# Redesigning a nanobody against a rubredoxin-like protein

The starting design is a 125-residue nanobody with no reliably predicted position on its target, a rubredoxin-like domain-containing protein from Weeksellaceae. All structures and outcomes here are computed rather than measured, and real binding may differ.

Target sequence: MIEYNCRVCGFNIFPDEFWEDESPTYLICPCCGCESGNDDYKIDSIKQYRDIWISKGAKWFNPKEIPEDWHLEEQLEKIPTKFR

Starting design: QVQLQESGGGLVQAGGSLRLSCAASGRTSFPFNNGWFRQAPGKEREFVAAINWFLDETKYVDSVKGRFTISRDNSKNTVYLEMNSLKPEDTAVYYCGATRLISDIAVGPEDYDYWGQGTQVTVSS

Predicted complex (target, then binder):
């Protein structure tokens, strides 16, 4: 199973990959800064990271990558169900 | 594994300025929590400054407040310590450290997972 959506914030990094089956790519989400394999290994860690990130204003790690007309609530709907 | 390399140390007269850099390399990203520590001969390693990008927080030891500024540039995987109004008591080997702590800003050396080799700063009177 290839994962294109950040487990924390839902950002779609296609055609790059955050996870290939059980193997992380160690790619950094340009939105929330989450590193695959380090910050998103356990569901509790994912939820803690997300809660803190949102409480600090959901800042983009790479502001130059913010899509036009970006809305946090719409992106959070893209989080895979099992990581919500 | 993360490798950290300090640079920018040297000899400077009291009242002068230096800018230290800490560059990260390796397979993982540069951790969010970065710190500068210093160690003078015969003394324990002392906290100087820390930055946690994820929490948007900085901390400084009282003796450097207003004179030193820690910052980071995510695009360059580099952390800086700008040191102004240097005093002879600032003379030490300066070490950068890093950890991926996101729940609080790390100020104790035991909280840090990665360390550089150090760069000497000497402030002459």
């Amino acid at each position: 199973m290839i994962e294109y959506n950040c487990r924390v914030c839902g950002f779609n990094i296609f055609p790059d990959e955050f996870w290939e089956d059980e193997s992380p790519t160690y790619l950094i989400c340009p939105c929330c800064g989450c590193e695959s394999g380090n910050d998103d290994y356990k569901i509790d860690s994912i939820k803690q990271y997300r809660d803190i990130w949102i409480s600090k204003g959901a800042k983009w790690f790479n502001p130059k990558e913010i899509p036009e007309d970006w809305h946090l609530e719409e992106q959070l709907e893209k989080i895979p169900t099992k990581f919500r | 594994q993360v490798q950290l390399q300090e640079s920018g140390g040297g000899l400077v007269q009291a009242g002068g300025s230096l800018r230290l850099s800490c560059a990260a390399s390796g397979r993982t990203s540069f951790p969010f929590n970065n710190g500068w520590f210093r160690q003078a001969p015969g003394k324990e390693r002392e906290f100087v400054a820390a930055i946690n990008w994820f929490l948007d927080e900085t901390k400084y030891v009282d003796s450097v407040k207003g004179r030193f500024t820690i910052s980071r540039d995510n695009s360059k995987n580099t952390v800086y310590l700008e040191m102004n109004s240097l005093k002879p008591e600032d003379t030490a080997v300066y070490y950068c450290g890093a950890t991926r702590l996101i729940s609080d800003i790390a100020v104790g050396p035991e909280d840090y997972d990665y360390w550089g080799q150090g760069t000497q700063v000497t402030v002459s009177s």

Residues are numbered sequentially along each chain, not by an antibody scheme. Each trial makes its swaps in the working design, the best so far, and is compared with it. CDR1, CDR2 and CDR3 are the nanobody's binding loops.

## Trial 1

What happens when the binder takes L55→Q/R100→N, in CDR2 and CDR3?

The calculation disfavors the pair. Neutral amides replace a hydrophobic leucine and a positively charged arginine. Neither version has a dependable placement on the target, so contacts cannot explain the result.

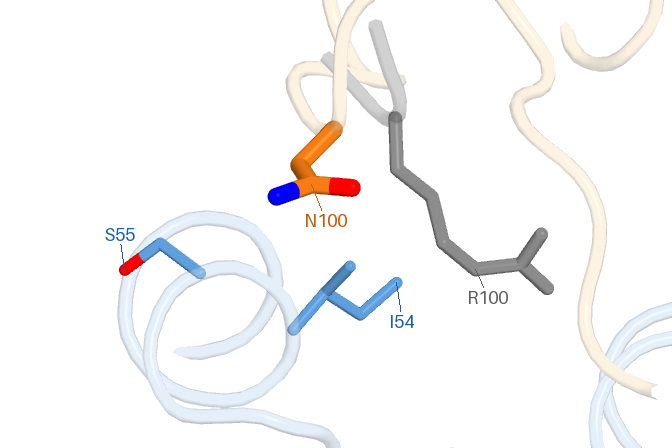
R100→N near target I54 and S55, with the old binder laid onto the new pose, the old side chain gray, the new one orange and target residues blue. Throughout, dashed lines are the polar contacts of just the one model drawn; the text follows the consensus of the predictions, so the two can differ.

## Trial 2

How does R100→G fare on its own?

It is disfavored, and the starting design stays. Glycine removes the side chain and its charge while giving CDR3 more freedom to move. The pose is uncertain before and after, so no particular lost interaction can be blamed.

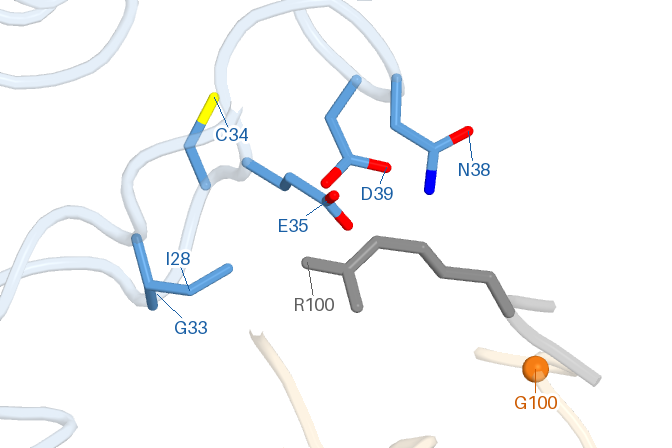
R100→G with target I28, G33, C34, E35, N38 and D39.

## Trial 3

What follows from S29→D/F54→V?

This pair is also disfavored. CDR1 gains a negative charge, and CDR2 trades an aromatic ring for a small branched side chain. The binder still finds no settled position, leaving the cause open.

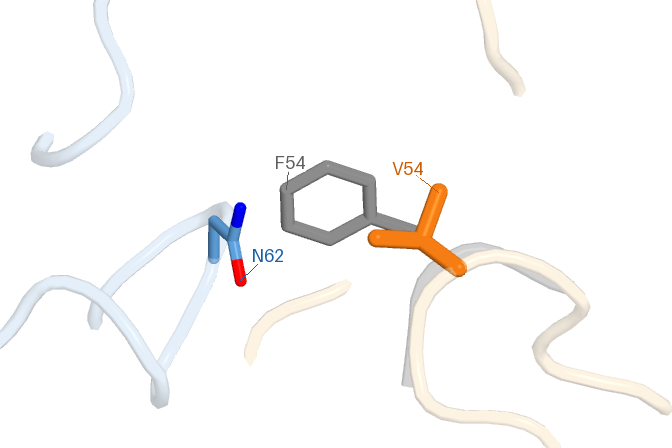
F54→V near target N62, with the old binder laid onto the new pose.

## Trial 4

What does F32→K do in CDR1?

The calculation strongly favors it, and K32 enters the working design. The binder now has a well-defined pose. Its lysine forms a salt bridge with target D39, donates a hydrogen bond to the backbone of target G33, and lies against target G33, Y49 and F61.

Lysine combines a hydrocarbon stem, suited to aromatic neighbors, with a charged tip. Phenylalanine can make neither polar interaction, so the tip plausibly fixes the binder in place.

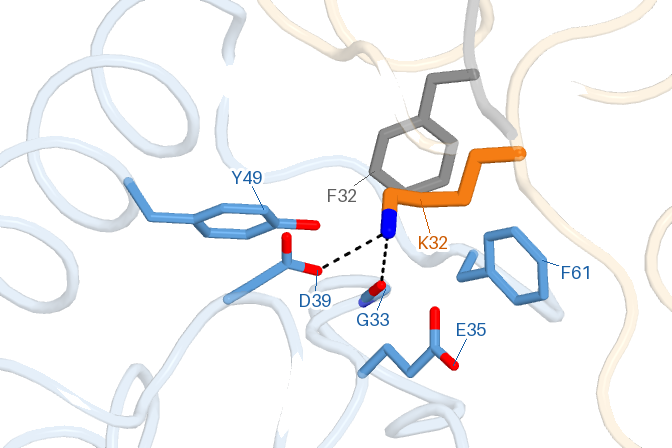
F32→K among target G33, E35, D39, Y49 and F61.

## Trial 5

How does the working design respond to F30→L/W53→Y?

The swaps are strongly disfavored. Beforehand, binder F30 in CDR1 only grazes target I28 and F61, while binder W53 in CDR2 rests against target C32, G33, K59 and F61. Afterward, the pose is unreliable. Tyrosine may cover this patch less well than the broader tryptophan, although the two swaps are not tested separately.

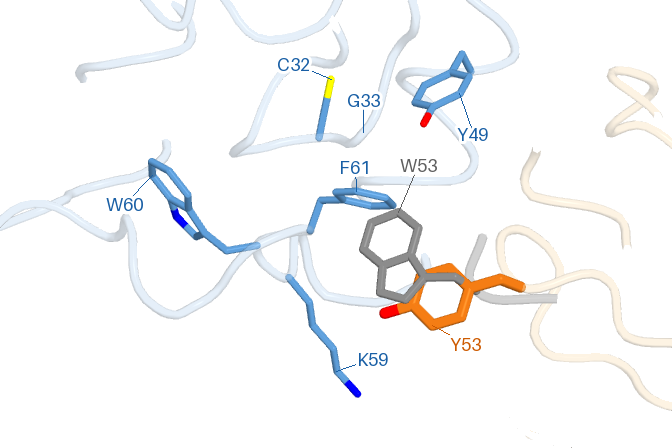
Binder W53→Y with target C32, G33, Y49, K59, W60 and F61.

## Trial 6

What is the effect of F30→I/F54→L?

This combination is strongly favored, and both swaps are carried forward. Binder I30 makes no lasting contact where F30 brushed target I28 and F61. Binder L54 meets the same helix residues as the phenylalanine: target Y49, I52 and W53.

Elsewhere, binder I102 gains contact with target Q48, binder L55 loses a backbone hydrogen bond to target K56, and binder S75 leaves target K64. The smaller leucine may let the binder settle differently against the helix, but the credit belongs to the pair.

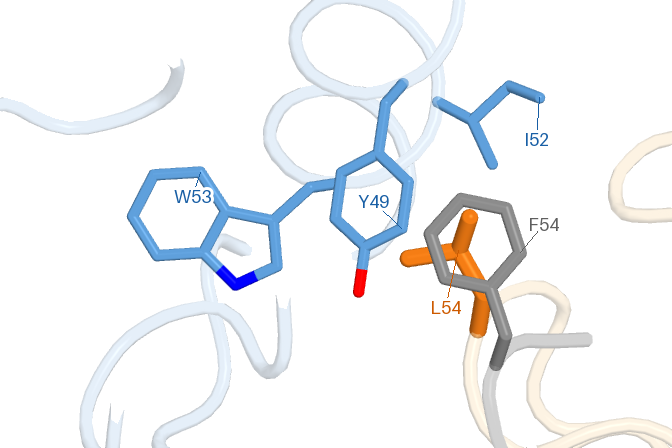
F54→L beside target Y49, I52 and W53.

## Trial 7

Where does L54→F/S103→N leave the design?

It is strongly disfavored by the calculation. The restored phenylalanine still meets target Y49, I52 and W53, and binder N103 in CDR3 skims target Q48 and I52 just as serine does. The losses lie elsewhere: binder K32 no longer rests on target Y49, and binder W53 parts from target W60.

A bulkier ring at position 54 may disturb neighboring contacts. That reading agrees with trial 6, though N103 could contribute.

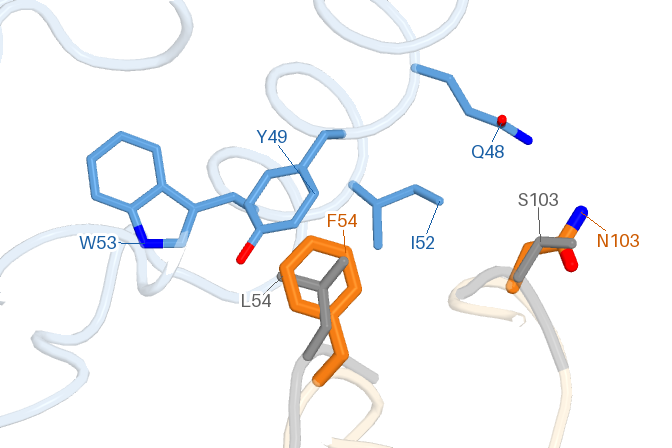
L54→F/S103→N with target Q48, Y49, I52 and W53.

## Trial 8

What comes of L54→V/I102→T?

The calculation strongly disfavors these smaller side chains. Binder V54 keeps target Y49 but loses target I52 and W53. In CDR3, I102 lies against target Q48, Y49 and I52, whereas T102 only brushes target N38 and D39. Binder S75 regains contact with target K64.

Both swaps withdraw nonpolar surface from the same helix, which probably accounts for the decline, in unknown shares.

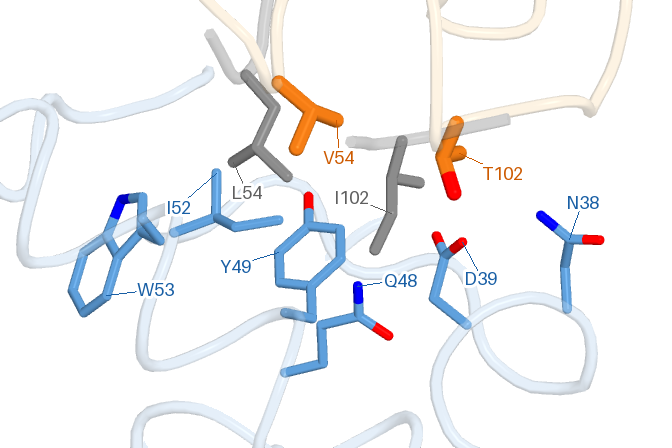
L54→V/I102→T with target N38, D39, Q48, Y49, I52 and W53.

## Trial 9

How does S103→D compare with the working design?

The two come out about level, so the working design keeps serine. Aspartate turns a glancing approach to target Q48 and I52 into a hydrogen bond with Q48. A new bond need not bring a net gain, perhaps because both partners give up interactions with water to form it.

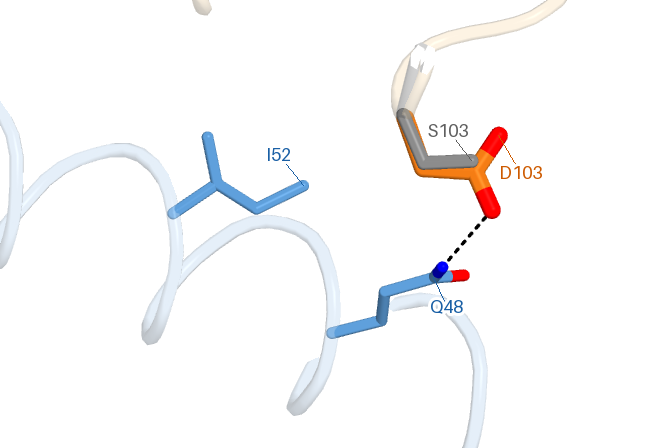
S103→D beside target Q48 and I52.

## Trial 10

What changes with R100→M?

Methionine is disfavored. Binder R100 forms a salt bridge with target E35 and leans on target N38, and methionine preserves only the N38 contact. Since both side chains are long and flexible, the missing positive charge is the likely cost.

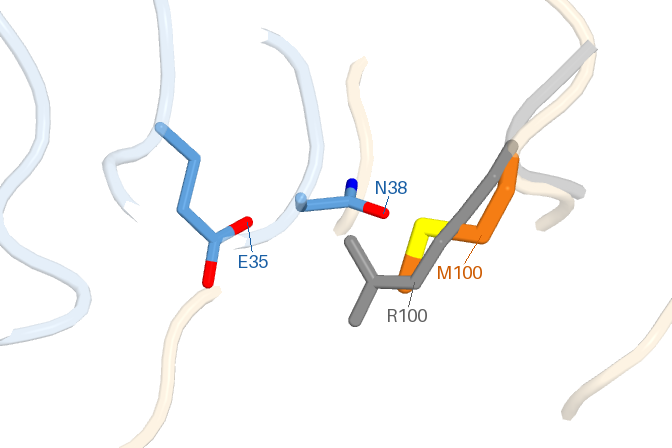
R100→M beside target E35 and N38.

## Trial 11

What does the calculation make of L54→S?

It strongly disfavors the swap. Leucine covers target Y49, I52 and W53, but with serine the binder can no longer be placed reliably. This swap isolates position 54, and it suggests that a small polar group cannot replace hydrophobic contact with the helix.

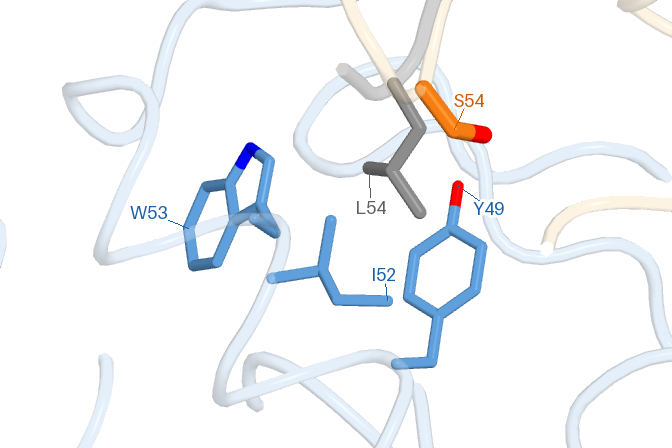
L54→S with target Y49, I52 and W53.

## Trial 12

How does K32→F/I102→L turn out?

The pair is strongly disfavored. Binder F32 retains target Y49 but gives up the salt bridge to D39, the hydrogen bond to G33 and the packing against G33 and F61. Binder L102 holds target Q48 and Y49 but loses I52.

New contacts do not compensate: binder L55 meets target I52 and makes a backbone hydrogen bond to target K56, while binder S75 reaches target K64. Trial 4 makes the lost lysine the likelier cause, though the altered branching at 102 may also matter.

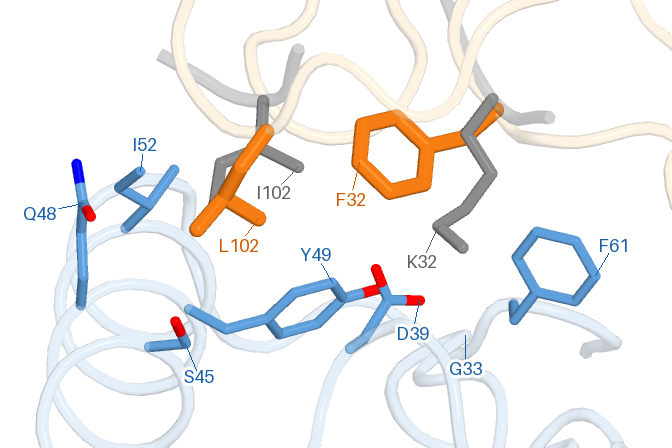
K32→F/I102→L with target G33, D39, Q48, Y49, I52 and F61.

## Trial 13

What results from L55→E/R100→Y?

The calculation strongly disfavors the combination, and the pose becomes uncertain. Binder L55 has only light contact with target I52 and K56, while binder R100 pairs with target E35 and touches N38. Removing a positive charge and adding a negative one may suit this site's acidic residues poorly, but the effects cannot be separated.

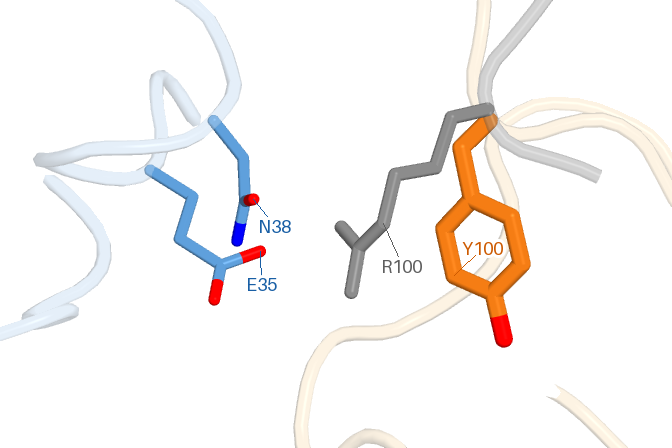
R100→Y near target E35 and N38.

## Trial 14

What happens to CDR2 with W53→I/L54→W?

This arrangement is strongly disfavored. In the working design, binder W53 sits against target C32, W60 and F61, and binder L54 against the helix. The variant has no trustworthy pose, although it still offers a tryptophan beside an aliphatic residue. The shape at each position appears to matter beyond the loop's overall hydrophobicity.

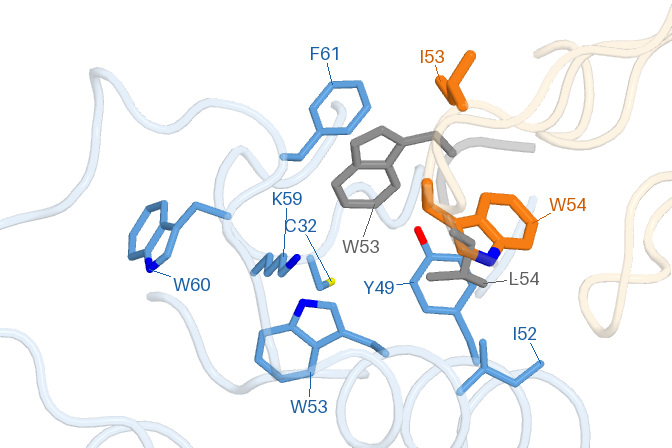
Binder W53→I/L54→W with target C32, Y49, I52, W53, K59, W60 and F61.

## Trial 15

How is V107→T in CDR3 received?

The calculation is essentially indifferent, and valine stays. Neither residue keeps up any contact with the target. Threonine has nearly the same shape as valine, so its hydroxyl presumably changes little at the interface.

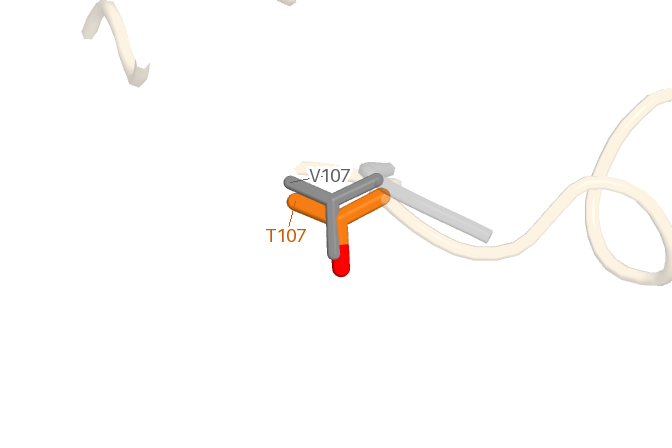
V107→T, with no target residue close enough to be drawn.

## Trial 16

What does S29→N/S103→D bring?

The pair is favored and joins the working design. Binder S29 touches only target I28. Asparagine keeps that contact, rests against target E35, and forms hydrogen bonds with E35 and the backbone of target Y26. Binder D103 again bonds to target Q48.

Because S103→D alone makes little difference in trial 9, the gain probably comes from N29, whose longer amide can both donate and accept hydrogen bonds. Cooperation between the swaps remains possible.

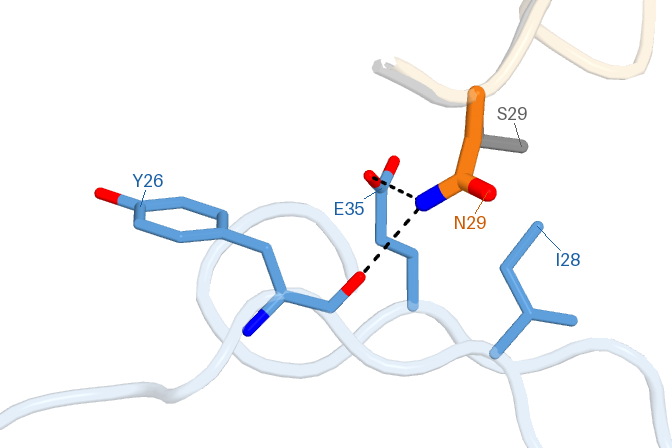
S29→N with target Y26, I28 and E35.

## The resulting design

The design from trial 16 is the best overall. It carries S29→N/F30→I/F32→K/F54→L/S103→D, is strongly favored over the start, and has a confidently predicted interface.

Final sequence: QVQLQESGGGLVQAGGSLRLSCAASGRTNIPKNNGWFRQAPGKEREFVAAINWLLDETKYVDSVKGRFTISRDNSKNTVYLEMNSLKPEDTAVYYCGATRLIDDIAVGPEDYDYWGQGTQVTVSS

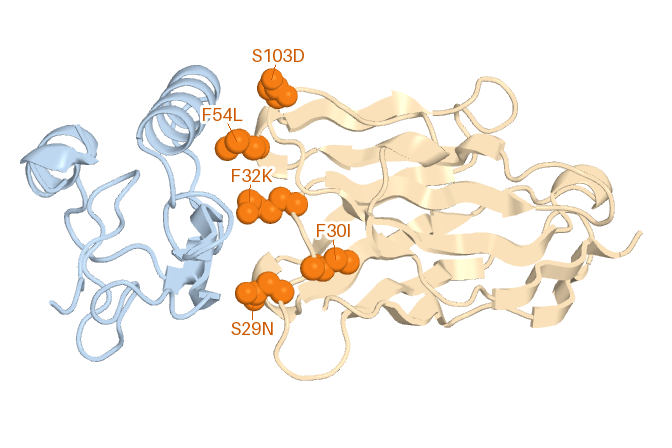
The whole final complex, with the target pale blue, the binder pale orange and the side chains that differ from the start as orange spheres.

## What this target wants from a binder

The predictions favor positive and polar side chains facing the target's acidic residues. Lysine at binder position 32 has the clearest support, pairing with target D39 while fitting against G33, Y49 and F61. Arginine at binder position 100 pairs with target E35, and asparagine at 29 adds hydrogen bonds to that glutamate and the nearby backbone.

They also favor hydrophobic side chains of particular shapes. Binder L54 and I102 cover the target helix around Y49 and I52, while binder W53 lies against target C32, W60 and F61. The evidence for binder positions 53 and 102 comes only from paired swaps. Binder D56 forms a salt bridge with target K59, and framework N74 bonds to the backbone of target F61, but neither is tested.

The calculation argues against removing the positive charge at binder position 32 or 100, or placing a small polar residue at 54. Designs that shrink binder W53, replace I102, or exchange L54 for valine or an aromatic ring are also disfavored. An extra hydrogen bond at 103, or a conservative swap away from the interface at 107, offers little predicted benefit by itself.